Nanobody variants against an SseB N-terminal domain-containing protein

Bacterial target: MRGVREALAGMLGRASRRRAHERSRRGRTTGVAREPAAAPSIALLLAVDREYRGKADAEALPLIAPRRFNPSGRAWLPIMHTDREGWHMTALFSNTARAHELDRTHDWVVIYADEHDGHEQRYTVVTEYRGDLAGERVVRGRESECRAHYSGG

Starting nanobody: QVQLQESGGGLVQAGSSLRLACAATGSTLGINAMGWYRQAPGKQRGMVAIINSGGNTYYADSVKGRFTISRDNAKNTVYLQMNSLKPEDTATYYCHALQLYDDDDEQYLSHYWGQGTQVTVSS

Structure prediction before any mutation:
């Protein structure tokens, strides 16, 4: 039973830090009554993910050298900037401690999206390994829309 | 916070050369890459050239062999030497700088853009 307590503590700690950071980023718009911000469609996010991964695999993207987890200073992290459907988008693999711990630094793709309103949105696309979407690329936090996307296609 | 100031744009005839410069000021430590993007009326902004912190350079296919990006680290300034200019190179050229930082669970990205400098190439 030892793993249950540690797992719960880890999950709560991670969720708390992610929620705090998301509040900090979204806090730039708090206190203003307005309509919900538009979000990129699942089809668009998955298309950017596919293009990014294809170009990264073909070594066709500029590389940067992240500061953390990179003692040699090697430029390994591909970056793609693209404008699509009114969005300014930037895609990179994740270099977070969690991605390194789980060996996902070449699977998790972080997409930063901005519609010129100063409100940057961030999405992480991952390969799902459990459930009905196993093996598919899934936008974290928008799984229901991904199910609809894959069953409609 | 990083501020970018472009210079060197203008109106030239096809076949001519121009040199753009982009000076970065402010919190410039940790800039992972700098470069130029361009946008013509009615078109999407596209990458022209990038130089990373290690000095590696990357170019759009349309400018390879004609444009050269370089950096003066002492001045925090990046240059774009543009040779054999064509009317198709006509655009607003924007300097771009990128800072990436992350912690245990989060990855943050800061983009900085200059105000743009116009390059017009007449036939």
């Amino acid at each position: 039973m030892r793993g249950v307590r540690e797992a719960l503590a880890g999950m709560l700690g991670r969720a708390s830090r992610r929620r705090a950071h998301e509040r900090s980023r979204r806090g730039r718009t708090t206190g203003v009554a307005r309509e919900p911000a538009a979000a990129p469609s699942i089809a668009l996010l998955l298309a950017v993910d596919r293009e990014y991964r294809g170009k990264a695999d073909a070594e066709a993207l500029p590389l940067i050298a992240p500061r953390r987890f990179n003692p040699s200073g090697r430029a390994w992290l591909p970056i793609m900037h693209t404008d699509r459907e009114g969005w300014h988008m930037t895609a990179l693999f994740s270099n977070t401690a969690r991605a390194h711990e789980l060996d996902r630094t070449h699977d998790w793709v972080v997409i930063y999206a901005d519609e010129h309103d100063g409100h940057e949105q961030r999405y992480t696309v991952v390969t799902e390994y459990r459930g009905d979407l196993a093996g598919e690329r899934v936008v974290r936090g928008r799984e229901s829309e991904c199910r609809a996307h894959y069953s409609g296609g | 916070q990083v501020q970018l100031q472009e210079s060197g744009g203008g109106l030239v005839q096809a076949g001519s050369s121009l040199r753009l410069a982009c000076a970065a000021t402010g919190s410039t430590l940790g800039i992972n890459a700098m470069g130029w993007y361009r946008q013509a009326p009615g078109k999407q902004r596209g990458m022209v050239a990038i130089i990373n912190s290690g000095g590696n350079t990357y170019y759009a296919d349309s400018v390879k062999g004609r444009f050269t990006i370089s950096r003066d680290n002492a001045k925090n300034t990046v240059y774009l030497q543009m040779n054999s200019l064509k009317p198709e190179d006509t655009a607003t050229y924007y300097c771009h700088a990128l800072q990436l930082y992350d912690d245990d669970d989060e990855q943050y990205l800061s983009h900085y853009w200059g105000q743009g400098t116009q390059v017009t190439v007449s036939s």

The site combines a target loop around Pro62 to Arg68, strands carrying Thr90, Leu92, Tyr112 and Arg122, and the stretch from Asn95 to Arg98. The binder's CDR1 and CDR2 meet the first loop, CDR3 spans the site, and the framework reaches target His81 and Asp83. Each chain is numbered sequentially, without an antibody numbering scheme. All structures and binding outcomes here are computed rather than measured. Each variant is built on the current lead, initially the starting nanobody.

L109D produces much looser predicted binding than the current lead. In CDR3, Leu109 rests against target Thr90, Leu92 and Tyr112, whereas the aspartate variant has no reliable placement. Burying a charge on this largely nonpolar patch is probably costly.

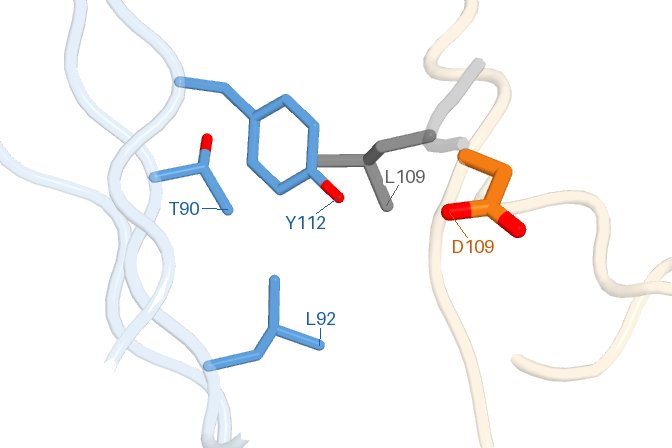
L109D overlaid on the lead's pose near target Thr90, Leu92 and Tyr112, with the old side chain gray, the new one orange and target residues blue. Only one of the repeated predictions is pictured each time, with dashes for its possible hydrogen bonds; the discussion ignores those that don't recur across predictions.

The predicted effect of S53R/L100A/Y108K is that binding gets much weaker. Ser53 in CDR2 only grazes target Ala65, while in CDR3 Leu100 brushes the target's Ile64, Pro66, Leu77 and Leu92, and Tyr108 its Tyr112. The variant cannot be placed with confidence. Added positive charge near an arginine-rich site and a shorter nonpolar side chain are both suspects.

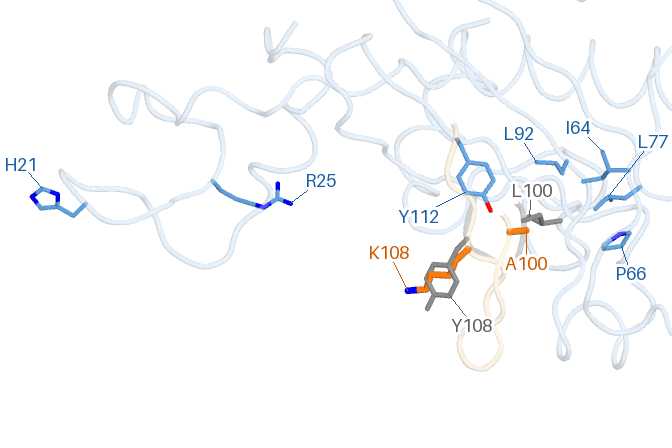
L100A/Y108K among target residues including Ile64, Leu92 and Tyr112.

With H111S, predicted binding comes out stronger, and this variant becomes the current lead. His111 in CDR3 lies against target Thr90 and hydrogen bonds to it; serine hardly reaches it. Binder Asp103 trades a backbone hydrogen bond to target Arg68 for a salt bridge with Arg18. The local contacts do not explain the gain, though removing the ring may let the loop settle differently.

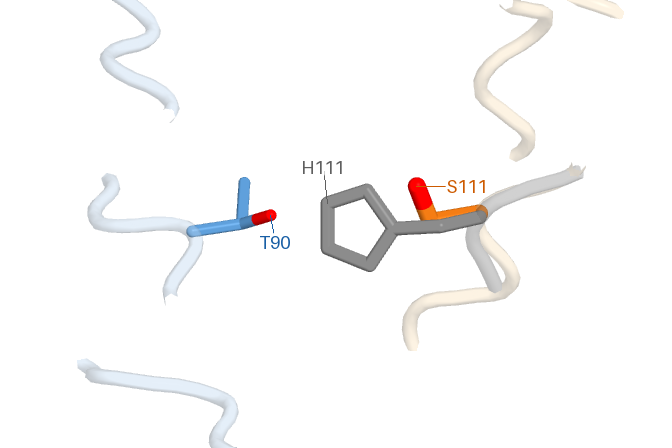
H111S beside target Thr90, with the old binder overlaid on the new pose.

L100V yields a binder predicted to grip about as firmly, and is not kept. Valine sits against target Ile64 and Leu92, replacing leucine's glancing contacts. The CDR3 backbone gains hydrogen bonds to target Arg68, but the Arg18 salt bridge goes. Either branched nonpolar residue seems to suit this spot.

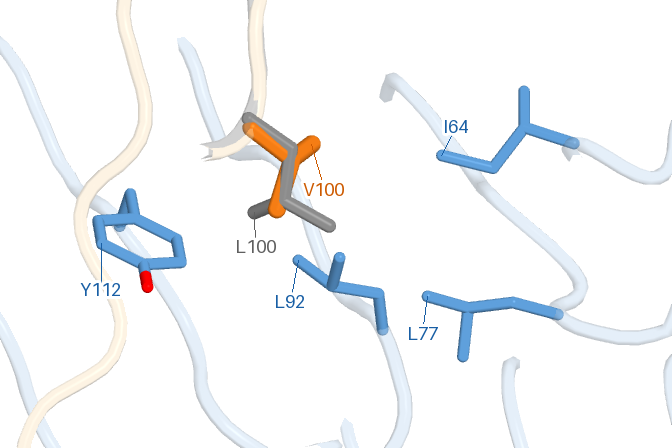
L100V near target Ile64, Leu77, Leu92 and Tyr112.

With L100Q/D104K/D105Q included, the binder is expected to underperform the current lead. Gln100 leans on target Pro66 as the pose moves. Lys104 gives up the aspartate's salt bridge to target Arg68, bonding to it through the backbone instead, and position 105 stays peripheral. Binder hydrogen bonds to target Phe93 and Asn95 are also lost. Making CDR3 less acidic may contribute, but no change is isolated.

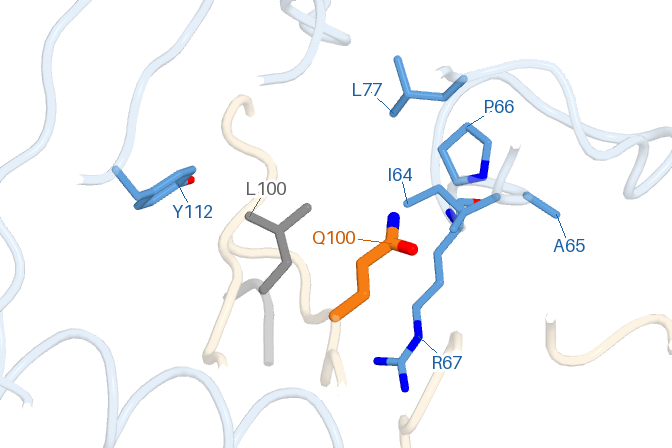
L100Q near target Ile64, Pro66 and Arg67.

With Y58L/Q107T/S111A, predicted affinity falls steeply and no dependable pose emerges. In the lead, Tyr58 in CDR2 covers target Pro62 and Leu63, and Gln107 in CDR3 hydrogen bonds to the target backbone at Phe93 and Asn95. Threonine may be too short for that job, although the other changes, including the one beside target Thr90, could share responsibility.

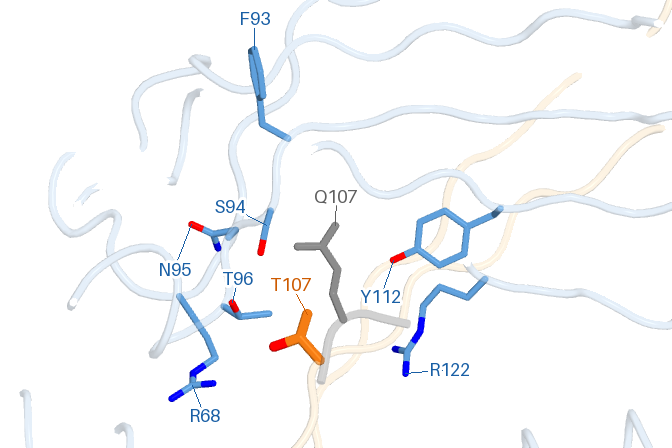
Q107T overlaid on the lead's pose near target Phe93, Asn95, Tyr112 and Arg122.

Y58R alone produces far looser predicted binding. The ring's contact with target Pro62 and Leu63 gives way to no convincing complex at all. A long, charged side chain is plausibly a poor match for these nonpolar residues.

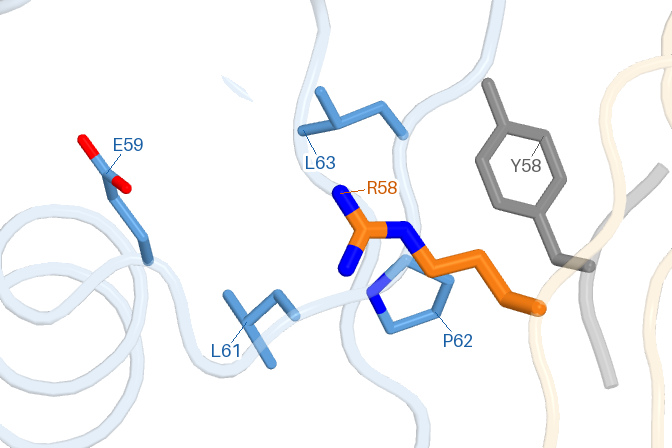
Y58R near target Leu61, Pro62 and Leu63.

The effect of Y58N is predicted to be weaker binding than the current lead, though the drop is less drastic than with arginine. Asparagine still touches target Pro62 and hydrogen bonds to the Leu63 backbone, but no longer rests on Leu63. In this lead, the ring's broader coverage appears useful.

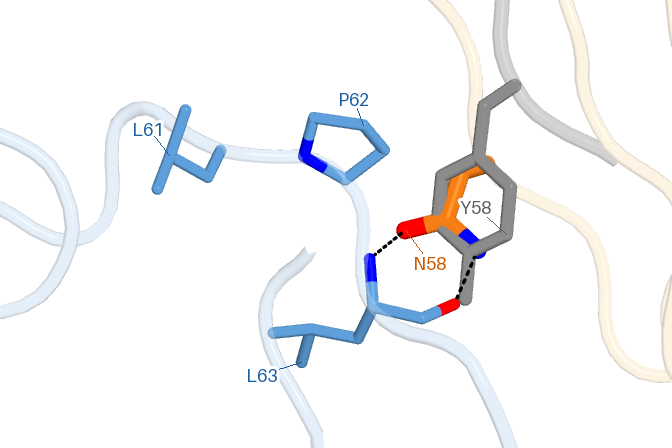
Y58N beside target Leu61, Pro62 and Leu63.

With D102S/D103Y/L109F, modelled binding comes out far weaker. Ser102 loses the aspartate's hold on target Arg68 and Asn95, and Tyr103 touches target His21 instead of pairing with Arg14 and Arg18. Phe109 meets target Leu92 and Tyr112 but leaves Thr90. The pose moves and binder Gln107 loses its bonds to target Phe93 and Asn95, so the damage cannot be assigned to one change.

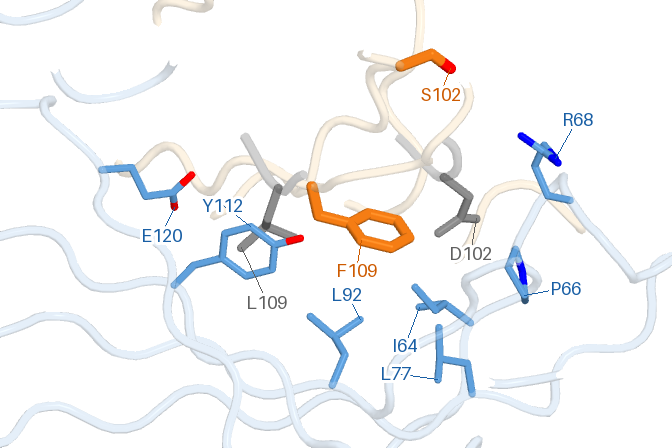
L109F/D102S among target residues including Arg68, Leu92 and Tyr112.

N32D/D102T/S111N yields a binder predicted to grip more firmly, and it becomes the current lead. In CDR1, Asn32 lay against target Ile64; Asp32 forms a salt bridge with Arg67. Thr102 exchanges a hydrogen bond to target Asn95 for a backbone bond to Arg68 and nestles against Phe69, Asn95 and Thr96. Asn111 restores a hydrogen bond to target Thr90. In the shifted pose, binder Leu100 engages target Arg67 and Leu92, while the salt bridges from binder Asp103 to Arg18 and Asp104 to Arg68 disappear. The credit belongs to the set.

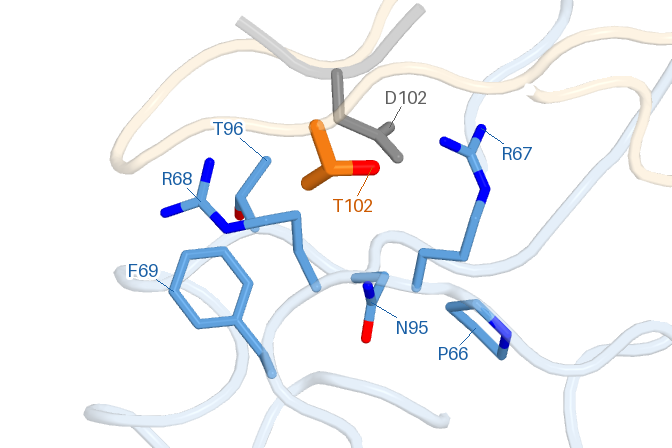
D102T near target Arg68, Phe69, Asn95 and Thr96.

With S27R/L29I/I31R included, the binder is expected to fall far short of the current lead. None of these CDR1 positions previously held the target, but Arg31 now presses against target Arg67. The pose moves, and Arg67 loses both its salt bridge to binder Asp32 and its bond to the binder's Gly30 backbone. Repulsion between like charges is a plausible cause.

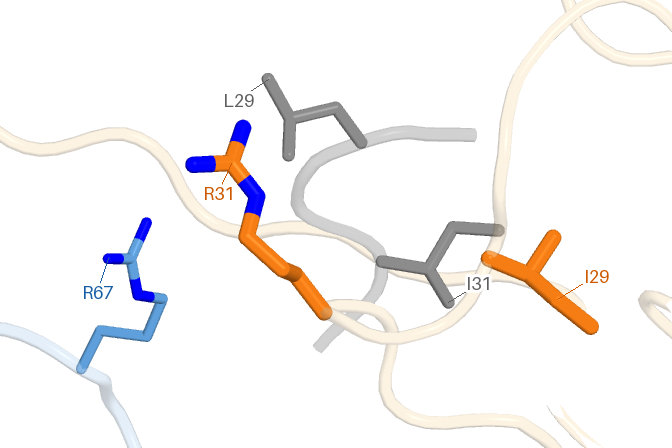
I31R/L29I near target Arg67, with the old binder overlaid on the new pose.

With S27D/D105E/E106D, predicted affinity stays about where it was, as does the lead. Position 27 remains clear of the target, and 105 still only skims target Thr96. Asp106 preserves the glutamate's salt bridge to target Arg122, suggesting that charge matters more than length there.

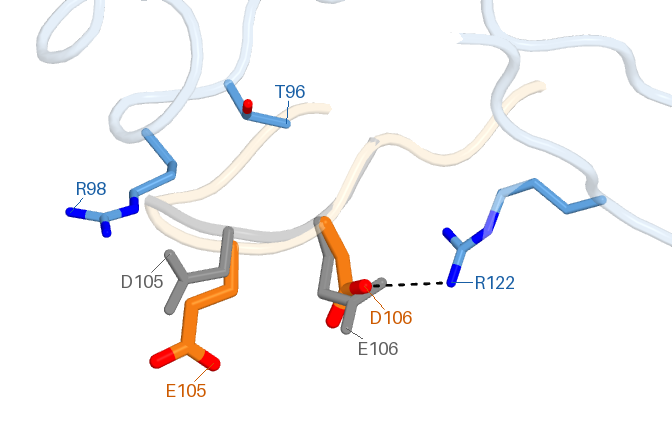
E106D/D105E near target Thr96, Arg98 and Arg122.

G30T/Y58G/Y108R produces roughly equivalent predicted binding and is not adopted. Thr30 keeps the backbone bond to target Arg67, Gly58 abandons target Pro62 and Leu63, and Arg108 puts a like charge near target Arg122. The contacts do not readily explain this tolerance, though in the shifted pose binder Asn52 gains a hold on target Ala65. Tyr58 is evidently dispensable in this combination.

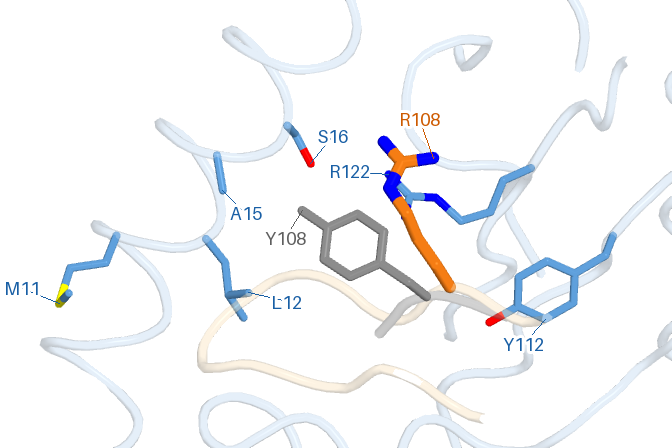
Y108R among target residues including Met11, Tyr112 and Arg122.

The expected effect of D104A is that binding gets neither stronger nor weaker, so Asp104 stays. Alanine loses some packing on target Ala97 but retains the backbone hydrogen bonds to Ala97 and Arg98. In this lead, the position seems to work mainly through its backbone.

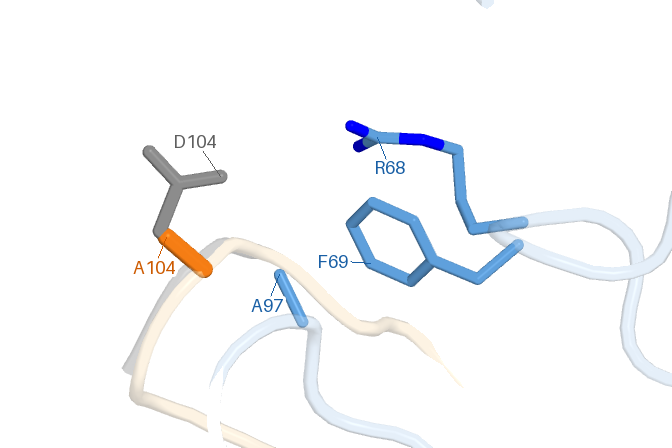
D104A near target Arg68, Phe69 and Ala97.

With T102N, predicted binding comes out about equal, and threonine is retained. Asparagine keeps the backbone bond to target Arg68 and hydrogen bonds to Asn95, but leaves Phe69 and Thr96. As the pose moves, binder Asp104 regains its salt bridge to target Arg68 while bonds to the target's Ala97 and Arg98 backbone are lost. The exchanges appear to balance.

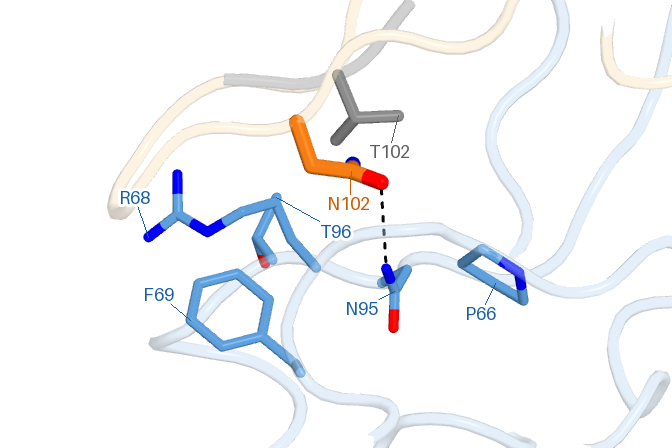
T102N near target Arg68, Phe69, Asn95 and Thr96.

G26F/L29D/I31T yields a binder predicted to grip just about as firmly, and is not carried forward. Positions 26 and 29 make no lasting target contact before or after, and Thr31 merely brushes target Arg67. A small neutral residue seems acceptable beside that arginine.

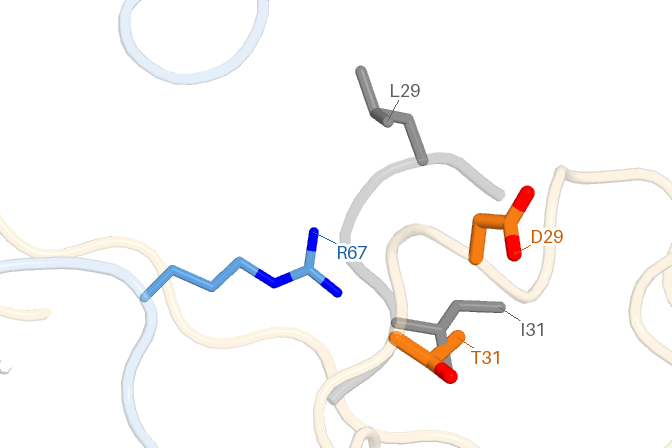
L29D/I31T near target Arg67, with the old binder overlaid on the new pose.

The best design overall carries N32D/D102T/H111N, with position 111 reached by way of serine. It has a confidently modelled interface and is predicted to bind far better than the start.

Final nanobody: QVQLQESGGGLVQAGSSLRLACAATGSTLGIDAMGWYRQAPGKQRGMVAIINSGGNTYYADSVKGRFTISRDNAKNTVYLQMNSLKPEDTATYYCHALQLYTDDDEQYLSNYWGQGTQVTVSS

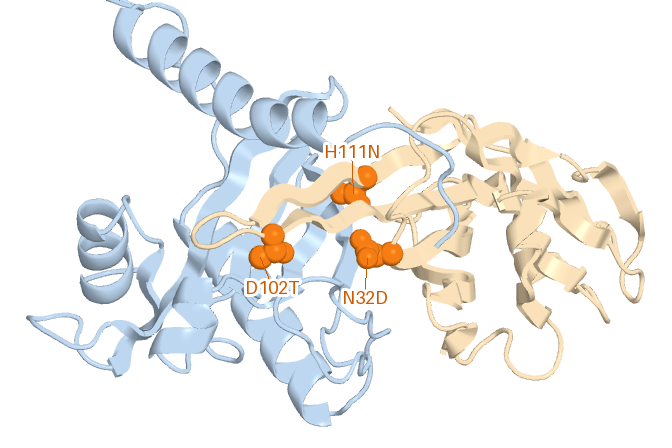
The final complex, with the target pale blue, the binder pale orange and side chains that differ from the start as orange spheres.

The predictions favor a binder whose CDR3 combines nonpolar packing with backbone hydrogen bonds. That means leucine at 109 against target Thr90, Leu92 and Tyr112, leucine or valine at 100 by target Ile64 and Leu92, and threonine or asparagine at 102 by target Arg68 and Asn95. Gln107 is worth preserving for its bonds to the target backbone, though it is never changed alone. At 111, the favored designs carry serine or asparagine beside target Thr90. Acids at 32 and 106 complement target Arg67 and Arg122, while 104 can do without one. Tyrosine remains the safest choice at 58, over target Pro62 and Leu63.

The predictions disfavor aspartate at 109, arginine at 58 and, less certainly, positive charge in CDR1 beside target Arg67. Most variants that add basic residues fare poorly, but the one with Arg108 is tolerated, so where the charge sits appears to matter.